User: The target is an HTH cro/C1-type domain-containing protein from Microbacteriaceae: MQTNDSSQDGVILSIELLRIARGMTRKDLAEKLGKDQFWIGHRMNNRVMFKFHEIEAIAAAFGLTIEQFLAVPDAIPQPMQAVAS

The starting minibinder is: SEEDIDKERIRRLIRRKKKNMENIRNVMELFREEYVEMLEDPDAPEEERERLEKHYRALERLFRRLQREVEELEKQLQ

Predicted starting complex, target first:
């Protein structure tokens, strides 16, 4: 499936928020999935589109359902700018 | 003013939630493209079909929740 540049931004954001919160590198996550740093790098840089079953496996690696995983940008407390900075 | 700052914060939150809704819709489309043939095949393993349908319905619920949240935020701008 072809995607445009923004179509998986939510998946990438969820991955970054969760892995940083848990002290994991992208390589750490890839290894947990039985993959290497190139597999994860190509997807995080939007050169390769995640397939659905890959998104499902990533969510499971974080101990989440896929909907919990995709809700992370809304659900994890992030500093909201009280004023413009 | 504080009112202008608050309304701009609400607009940014609406844009973020609409972006999330778009992302969820894209993932739902990816799901359909990857699995439509299996989900329409009466011979497909029942356990796999049930698992996939559960995921899809969960994504629909998330999408509808965000949609309601956007509608509520839009009322605050009126």
């Amino acid at each position: 499936m072809q995607t445009n540049d923004s179509s998986q931004d939510g998946v990438i954001l969820s991955i970054e928020l969760l892995r940083i919160a848990r002290g994991m590198t992208r390589k750490d996550l890839a290894e947990k999935l039985g993959k290497d740093q190139f597999w994860i790098g190509h997807r995080m840089n939007n050169r390769v589109m995640f397939k659905f079953h890959e998104i499902e496996a990533i969510a499971a690696a974080f101990g989440l359902t896929i909907e919990q995983f995709l809700a992370v940008p809304d659900a994890i407390p992030q500093p909201m700018q009280a004023v413009a900075s | 003013s504080e009112e202008d700052i608050d309304k701009e914060r609400i607009r940014r939150l609406i844009r973020r939630k609409k972006k999330n809704m778009e992302n969820i819709r894209n993932v739902m489309e990816l799901f359909r493209e990857e699995y439509v043939e299996m989900l329409e095949d009466p011979d497909a393993p029942e356990e796999e079909r049930e698992r996939l349908e559960k995921h899809y319905r969960a994504l629909e619920r998330l999408f509808r929740r965000l949609q309601r949240e956007v509608e509520e935020l839009e009322k605050q701008l009126q």

Where do they meet?

Advisor: Two binder helices lie across a nonpolar target patch of Phe52, Ile55, Ile66 and Leu70. Around it are the target's acidic Glu56, Glu67 and Asp74, and a stretch near its N-terminus that includes Ser7 and Gly10. All structures and outcomes here are computed, so even plausible effects on binding remain unmeasured. Each trial is compared with the reference, the best design so far.

User: Trial 1 is K17E. The binder's Lys17, in the first helix, forms a salt bridge with target Asp74. What happens?

Advisor: Predicted affinity decreases sharply, and no reliable pose emerges. Reversing the charge probably turns attraction to Asp74 into repulsion. The starting design remains the reference.

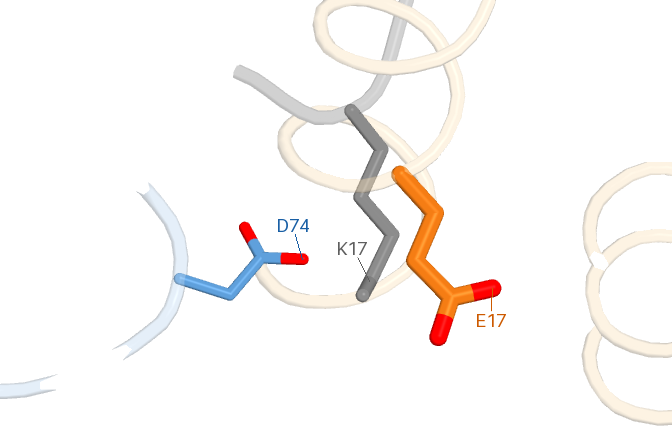
K17E beside target Asp74, with the old side chain gray, the new one orange and target residues blue. Throughout, dashed lines are the polar contacts of just the one model drawn; the discussion ignores those that don't recur across predictions.

User: What about R12F? The binder's Arg12, earlier in that helix, has no lasting target contact.

Advisor: The modelled interaction gets stronger, making this the reference. Phe12 rests against target Gln78, and binder Arg16 gains hydrogen bonds to the backbone of target Asp74 and Ile76. The ring may steady this stretch of the target by giving it a flat surface to lie on.

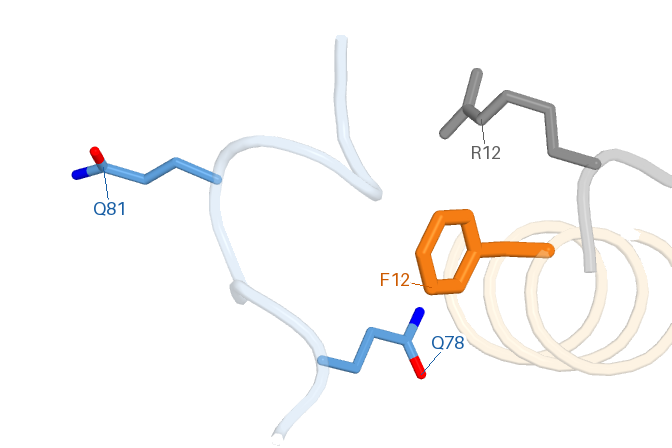
R12F with target Gln78 and Gln81.

User: Trial 3 combines N20G and N23Y. Binder Asn20 grazes target Pro73 and Asp74, while Asn23 lies against target Gly10.

Advisor: It scores far below the reference, with no dependable pose, and is dropped. Glycine could loosen the helix, or tyrosine could be too bulky beside Gly10; the pair leaves this unresolved.

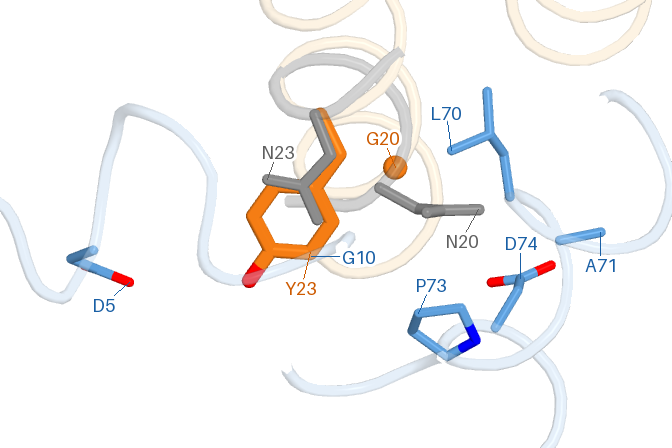
N20G and N23Y with target Gly10, Pro73 and Asp74.

User: And F12R with E34Q? Binder Phe12 touches target Gln78. Glu34, further along the first helix, lies against target Phe52 and His53, hydrogen bonding to the former's backbone and to the latter.

Advisor: Predicted affinity decreases, so neither is kept. Arg12 makes no stable contact. Gln34 keeps the Phe52 contacts and meets target Lys51, but loses His53. Undoing the earlier gain at position 12 could account for the decline, leaving the cost of E34Q uncertain.

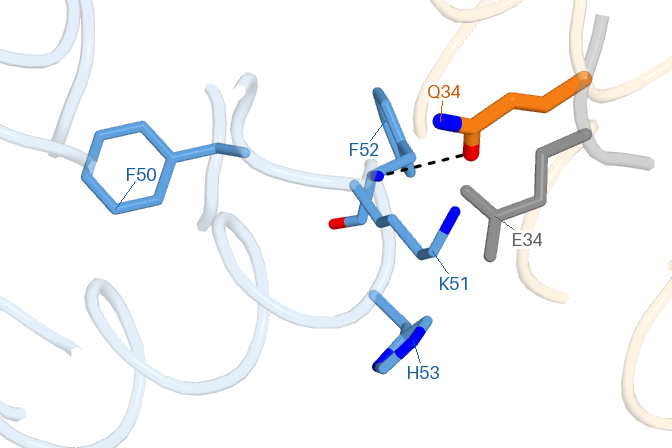
E34Q with target Lys51, Phe52 and His53.

User: Trial 5 pairs F12Y, at the contact with target Gln78, with A58V. Binder Ala58, in the second helix, sits against target Glu67.

Advisor: The pair is greatly inferior by the score and yields no trustworthy pose, so the reference stays. Branched valine may crowd Glu67 and suits helices less than alanine, but the added hydroxyl at 12 is not tested separately.

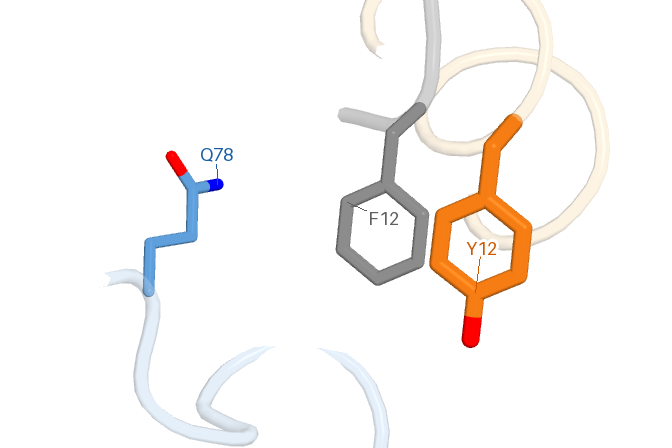
F12Y beside target Gln78.

User: How do E33Q and L62Y fare? Binder Glu33 has no persistent target contact; Leu62, in the second helix, nestles against target Glu67, Leu70 and Ala71.

Advisor: The modelled interaction gets weaker, and both are discarded. Gln33 also stays clear of the target, while Tyr62 retains only Ala71. The rigid ring probably fits this spot less well than leucine, though E33Q may contribute.

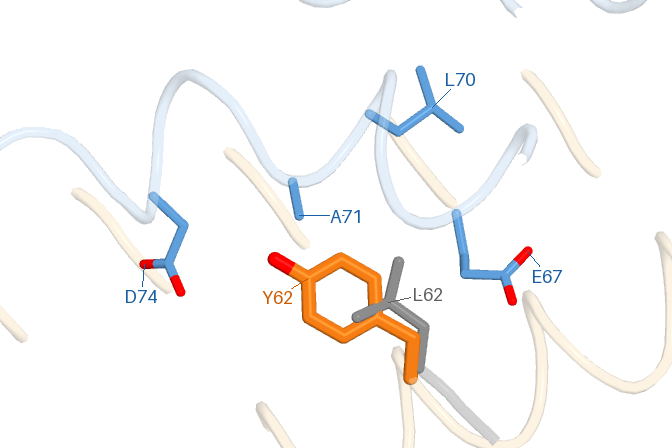
L62Y with target Glu67, Leu70 and Ala71.

User: Trial 7 makes Y35V and R65W. Binder Tyr35 leans on target Phe52, and Arg65 just brushes target Ala71 and Asp74.

Advisor: This scores below the reference and is set aside. Neither new residue holds a target contact. Valine is likely too short to reach Phe52, and tryptophan removes a positive charge near Asp74; either could matter.

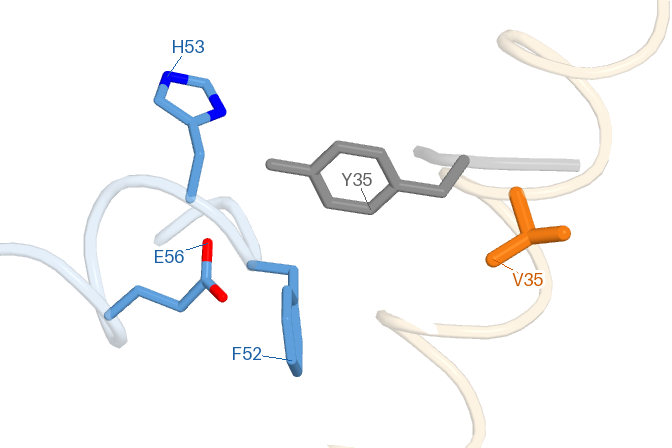
Y35V with target Phe52, His53 and Glu56.

User: What of E34Q with H55L? Binder Glu34 grips target Phe52 and His53. His55, in the second helix, hydrogen bonds to target Glu56 and touches Ile66.

Advisor: Predicted affinity decreases, leaving the reference unchanged. Gln34 merely rests on Phe52, and Leu55 only skims Phe52, Glu56 and Ile66. Both positions lose hydrogen bonds, suggesting that this rim of the patch favors polar partners.

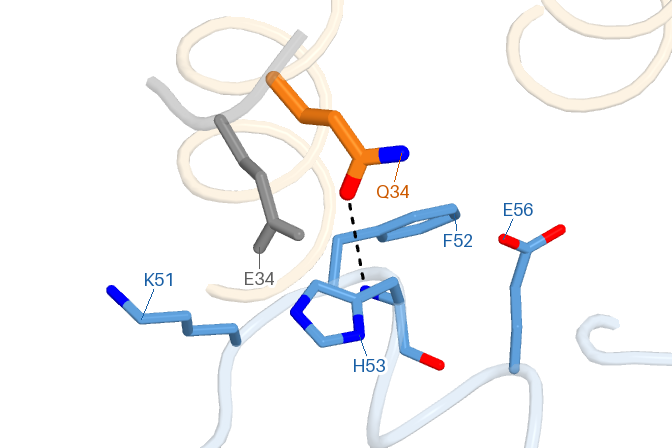
E34Q with target Phe52, His53 and Glu56.

User: Trial 9 joins V27I and Y35R. Binder Val27, in the first helix, sits on target Phe52, Ile55 and Leu70; Tyr35 also touches Phe52.

Advisor: The modelled interaction gets much weaker, no pose is convincing, and the pair is dropped. Extra bulk at 27 or a charge replacing the ring at 35 might disturb the nonpolar patch.

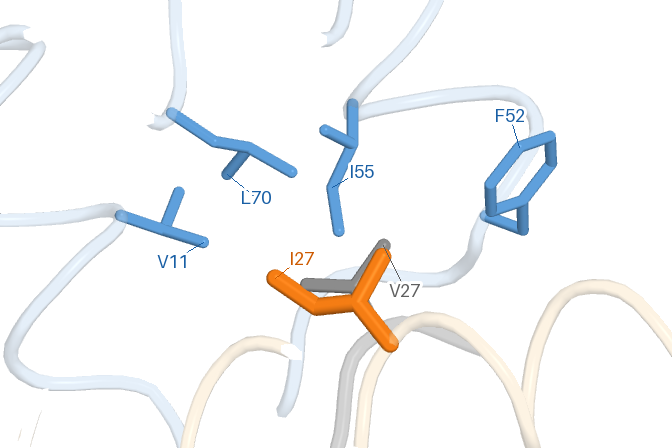
V27I with target Phe52, Ile55 and Leu70.

User: And N23I alone, where binder Asn23 meets target Gly10?

Advisor: It is inferior by the score and is not kept. Ile23 still touches Gly10, but binder Arg16 and Asn26 lose hydrogen bonds to the backbone of target Ile76 and Ser7, respectively. A branched, nonpolar side chain may shift how the target settles against the helix.

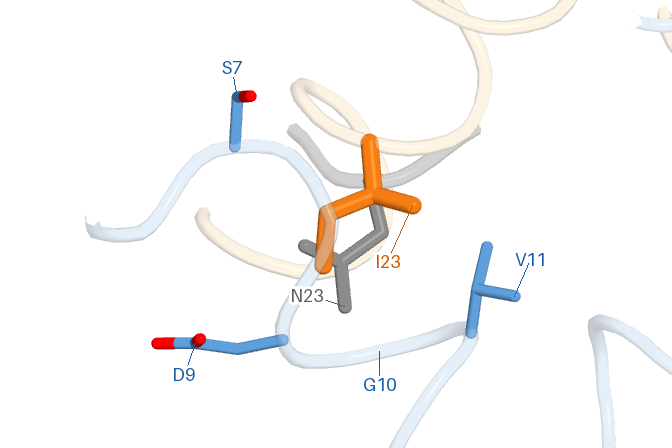
N23I with target Ser7, Gly10 and Val11.

User: Trial 11 takes V27I alone, at the binder's contact with target Phe52, Ile55 and Leu70.

Advisor: Predicted affinity decreases, so valine stays. Ile27 keeps all those partners and adds target Val11, so the contacts do not explain the loss; the space may already be full. The milder decline suggests that Y35R added to the damage in trial 9.

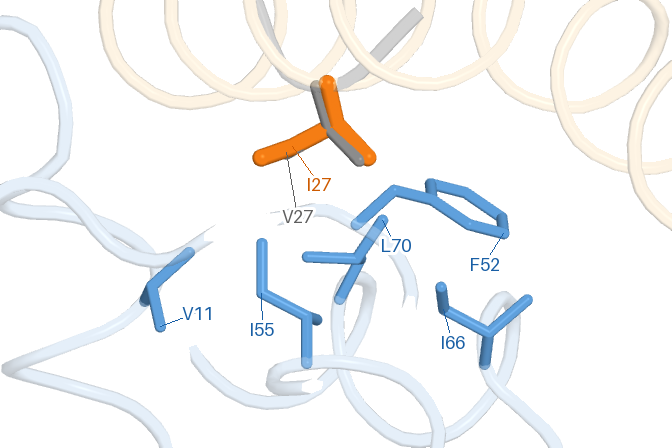
V27I with target Val11, Phe52, Ile55 and Leu70.

User: What about K17M and E34Y? Binder Lys17 pairs with target Asp74, and Glu34 hydrogen bonds to target Phe52 and His53.

Advisor: They score far below the reference, without a credible pose, and are discarded. Methionine cannot form the salt bridge, and tyrosine is unlikely to reproduce glutamate's hydrogen bonds. Their shares of the loss are unknown.

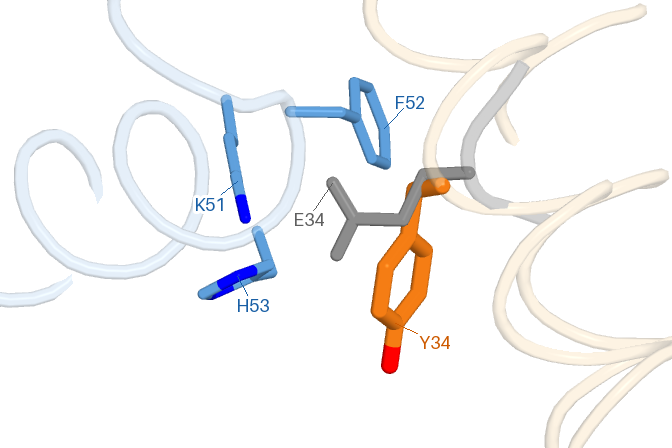
E34Y with target Lys51, Phe52 and His53.

User: Trial 13 combines E8A and F12Y. Binder Glu8, early in the first helix, grazes target Val83, and Phe12 rests on target Gln78.

Advisor: Predicted affinity increases, and both enter the reference. Ala8 has no stable contact, Tyr12 lightly touches Gln78 and Val83, and binder Leu59 now meets target Glu67. These contacts hardly explain the gain, though alanine may favor the helix. Tyrosine is tolerated here, which casts suspicion on A58V in trial 5.

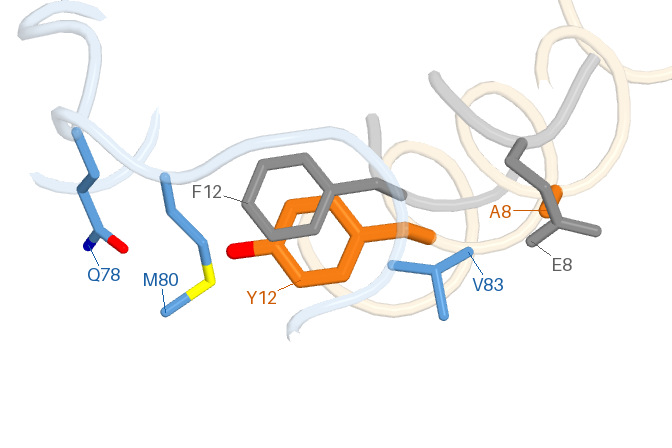
E8A and F12Y with target Gln78, Met80 and Val83.

User: How does N23I fare on this reference, with binder Asn23 still against target Gly10?

Advisor: The modelled interaction gets far weaker, with no reliable pose, so asparagine stays. Isoleucine has now cost something in two backgrounds, suggesting that a compact polar residue fits better so close to the target's backbone.

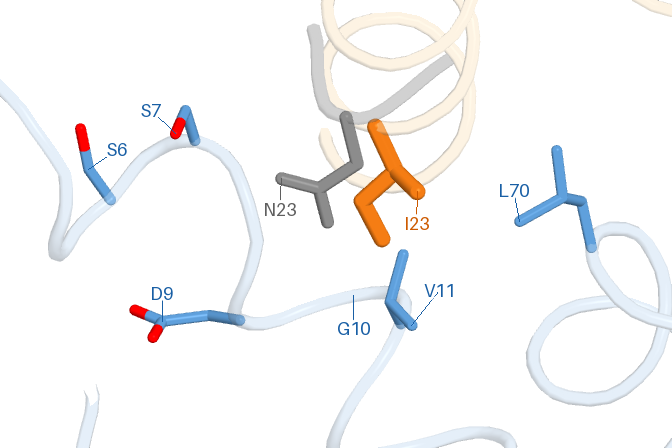
N23I with target Ser7, Gly10 and Val11.

User: Trial 15 makes L52F and L62Q in the second helix. Binder Leu52 skims target Phe52 and Glu56; Leu62 contacts target Glu67, Leu70 and Ala71.

Advisor: The result is inferior by the score and is dropped. The binder's new Phe52 meets the target's Phe52, but Gln62 keeps only Glu67. The pose shifts, breaking the salt bridge from binder Lys17 to target Asp74 and the hydrogen bond from binder Asn20 to target Leu70. Either the added ring or the lost nonpolar contact could drive that movement.

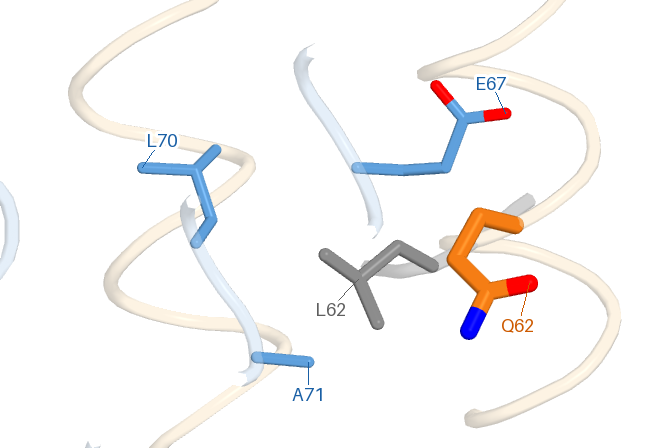
L62Q with target Glu67, Leu70 and Ala71.

User: And R16Q with N26G? In this reference, binder Arg16 forms a salt bridge with target Asp74. Asn26 lies against target Ser7 and hydrogen bonds to its backbone.

Advisor: Predicted affinity decreases, so the reference holds. Neither replacement maintains a target contact. Glutamine lacks the charge and glycine the side chain, so two polar attachments disappear together, and either may be responsible.

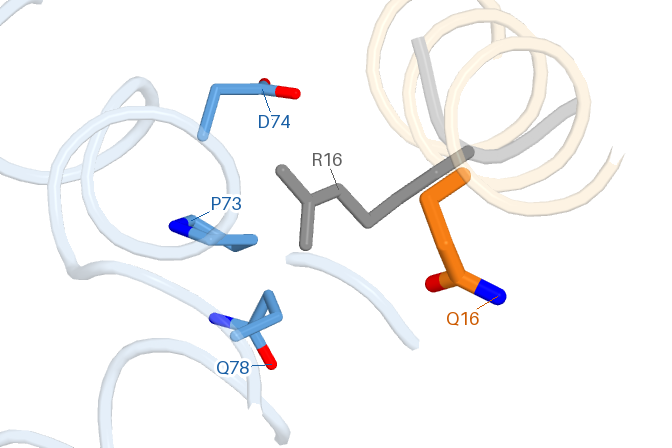
R16Q with target Pro73, Asp74 and Gln78.

User: Trial 17 pairs Y12F with A58G. Binder Tyr12 brushes target Gln78 and Val83, while Ala58 sits against target Glu67.

Advisor: This scores above the reference and replaces it. Phe12 settles on Gln78, and Gly58 only grazes Glu67. Binder Arg61 gains a salt bridge to Glu67 and His55 packs against target Phe52 and Glu56, although binder Leu59 loses Glu67. Removing the methyl group may let the second helix sit differently, but the restored phenylalanine could share the credit.

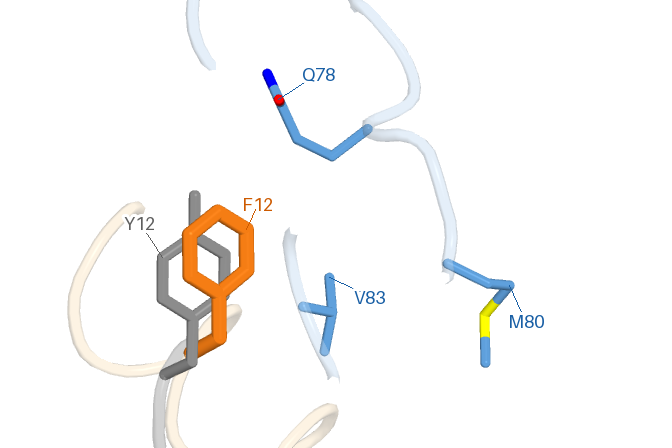
Y12F with target Gln78, Met80 and Val83.

User: What about N23I with N26G? Binder Asn23 touches target Gly10 and now hydrogen bonds to the backbone of target Val11; Asn26 does likewise with target Ser7.

Advisor: The modelled interaction gets weaker, and neither is kept. Ile23 retains only Gly10, and Gly26 scarcely reaches Ser7. Binder Arg16 and Asn20 also lose hydrogen bonds to the target backbone. Without the two amides, the first helix probably sits less securely.

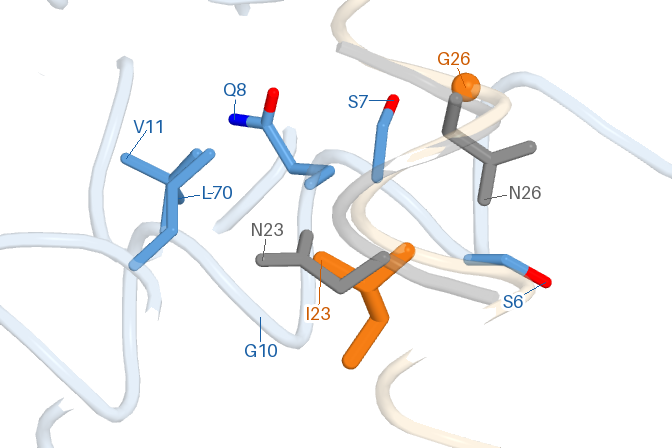
N23I and N26G with target Ser7, Gly10 and Val11.

User: Which design is best overall?

Advisor: The one from trial 17, carrying E8A, R12F and A58G. It scores far above the start, and its interface is predicted with confidence: SEEDIDKARIRFLIRRKKKNMENIRNVMELFREEYVEMLEDPDAPEEERERLEKHYRGLERLFRRLQREVEELEKQLQ

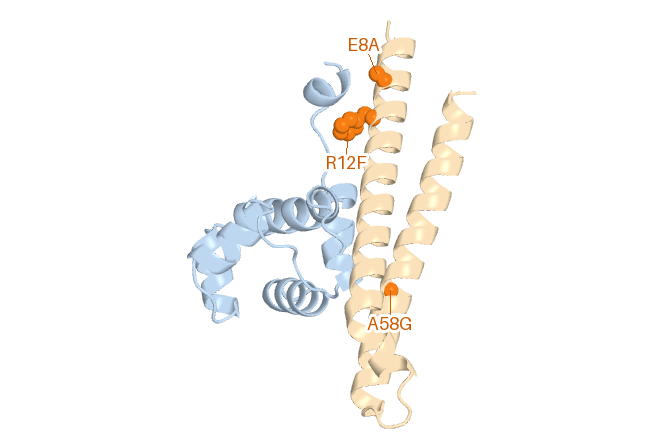
The final complex, with the target pale blue, the binder pale orange and side chains that differ from the start as orange spheres.

User: What does this target want from a binder?

Advisor: The predictions favor a snug nonpolar center, with binder Val27 and Phe31 on target Phe52, and Leu62 on target Leu70 and Ala71. Around it, they favor positive charges, with binder Lys17 and Arg65 at target Asp74, Arg61 at Glu67 and Arg51 at Glu56. Binder Arg16, Asn20, Asn23, Asn26 and Glu34 supply hydrogen bonds to the target's backbone, and His55 bonds to target Glu56. An aromatic ring suits binder position 12, near target Gln78, and a very small residue appears to suit 58.

The clearest things to avoid, by these predictions, are a negative charge at binder position 17 and isoleucine at 23 or 27. Replacing binder Glu34, Tyr35 or Leu62, or stripping away the polar contacts at 16, 26 or 55, also looks unfavorable, though that evidence comes only from paired edits.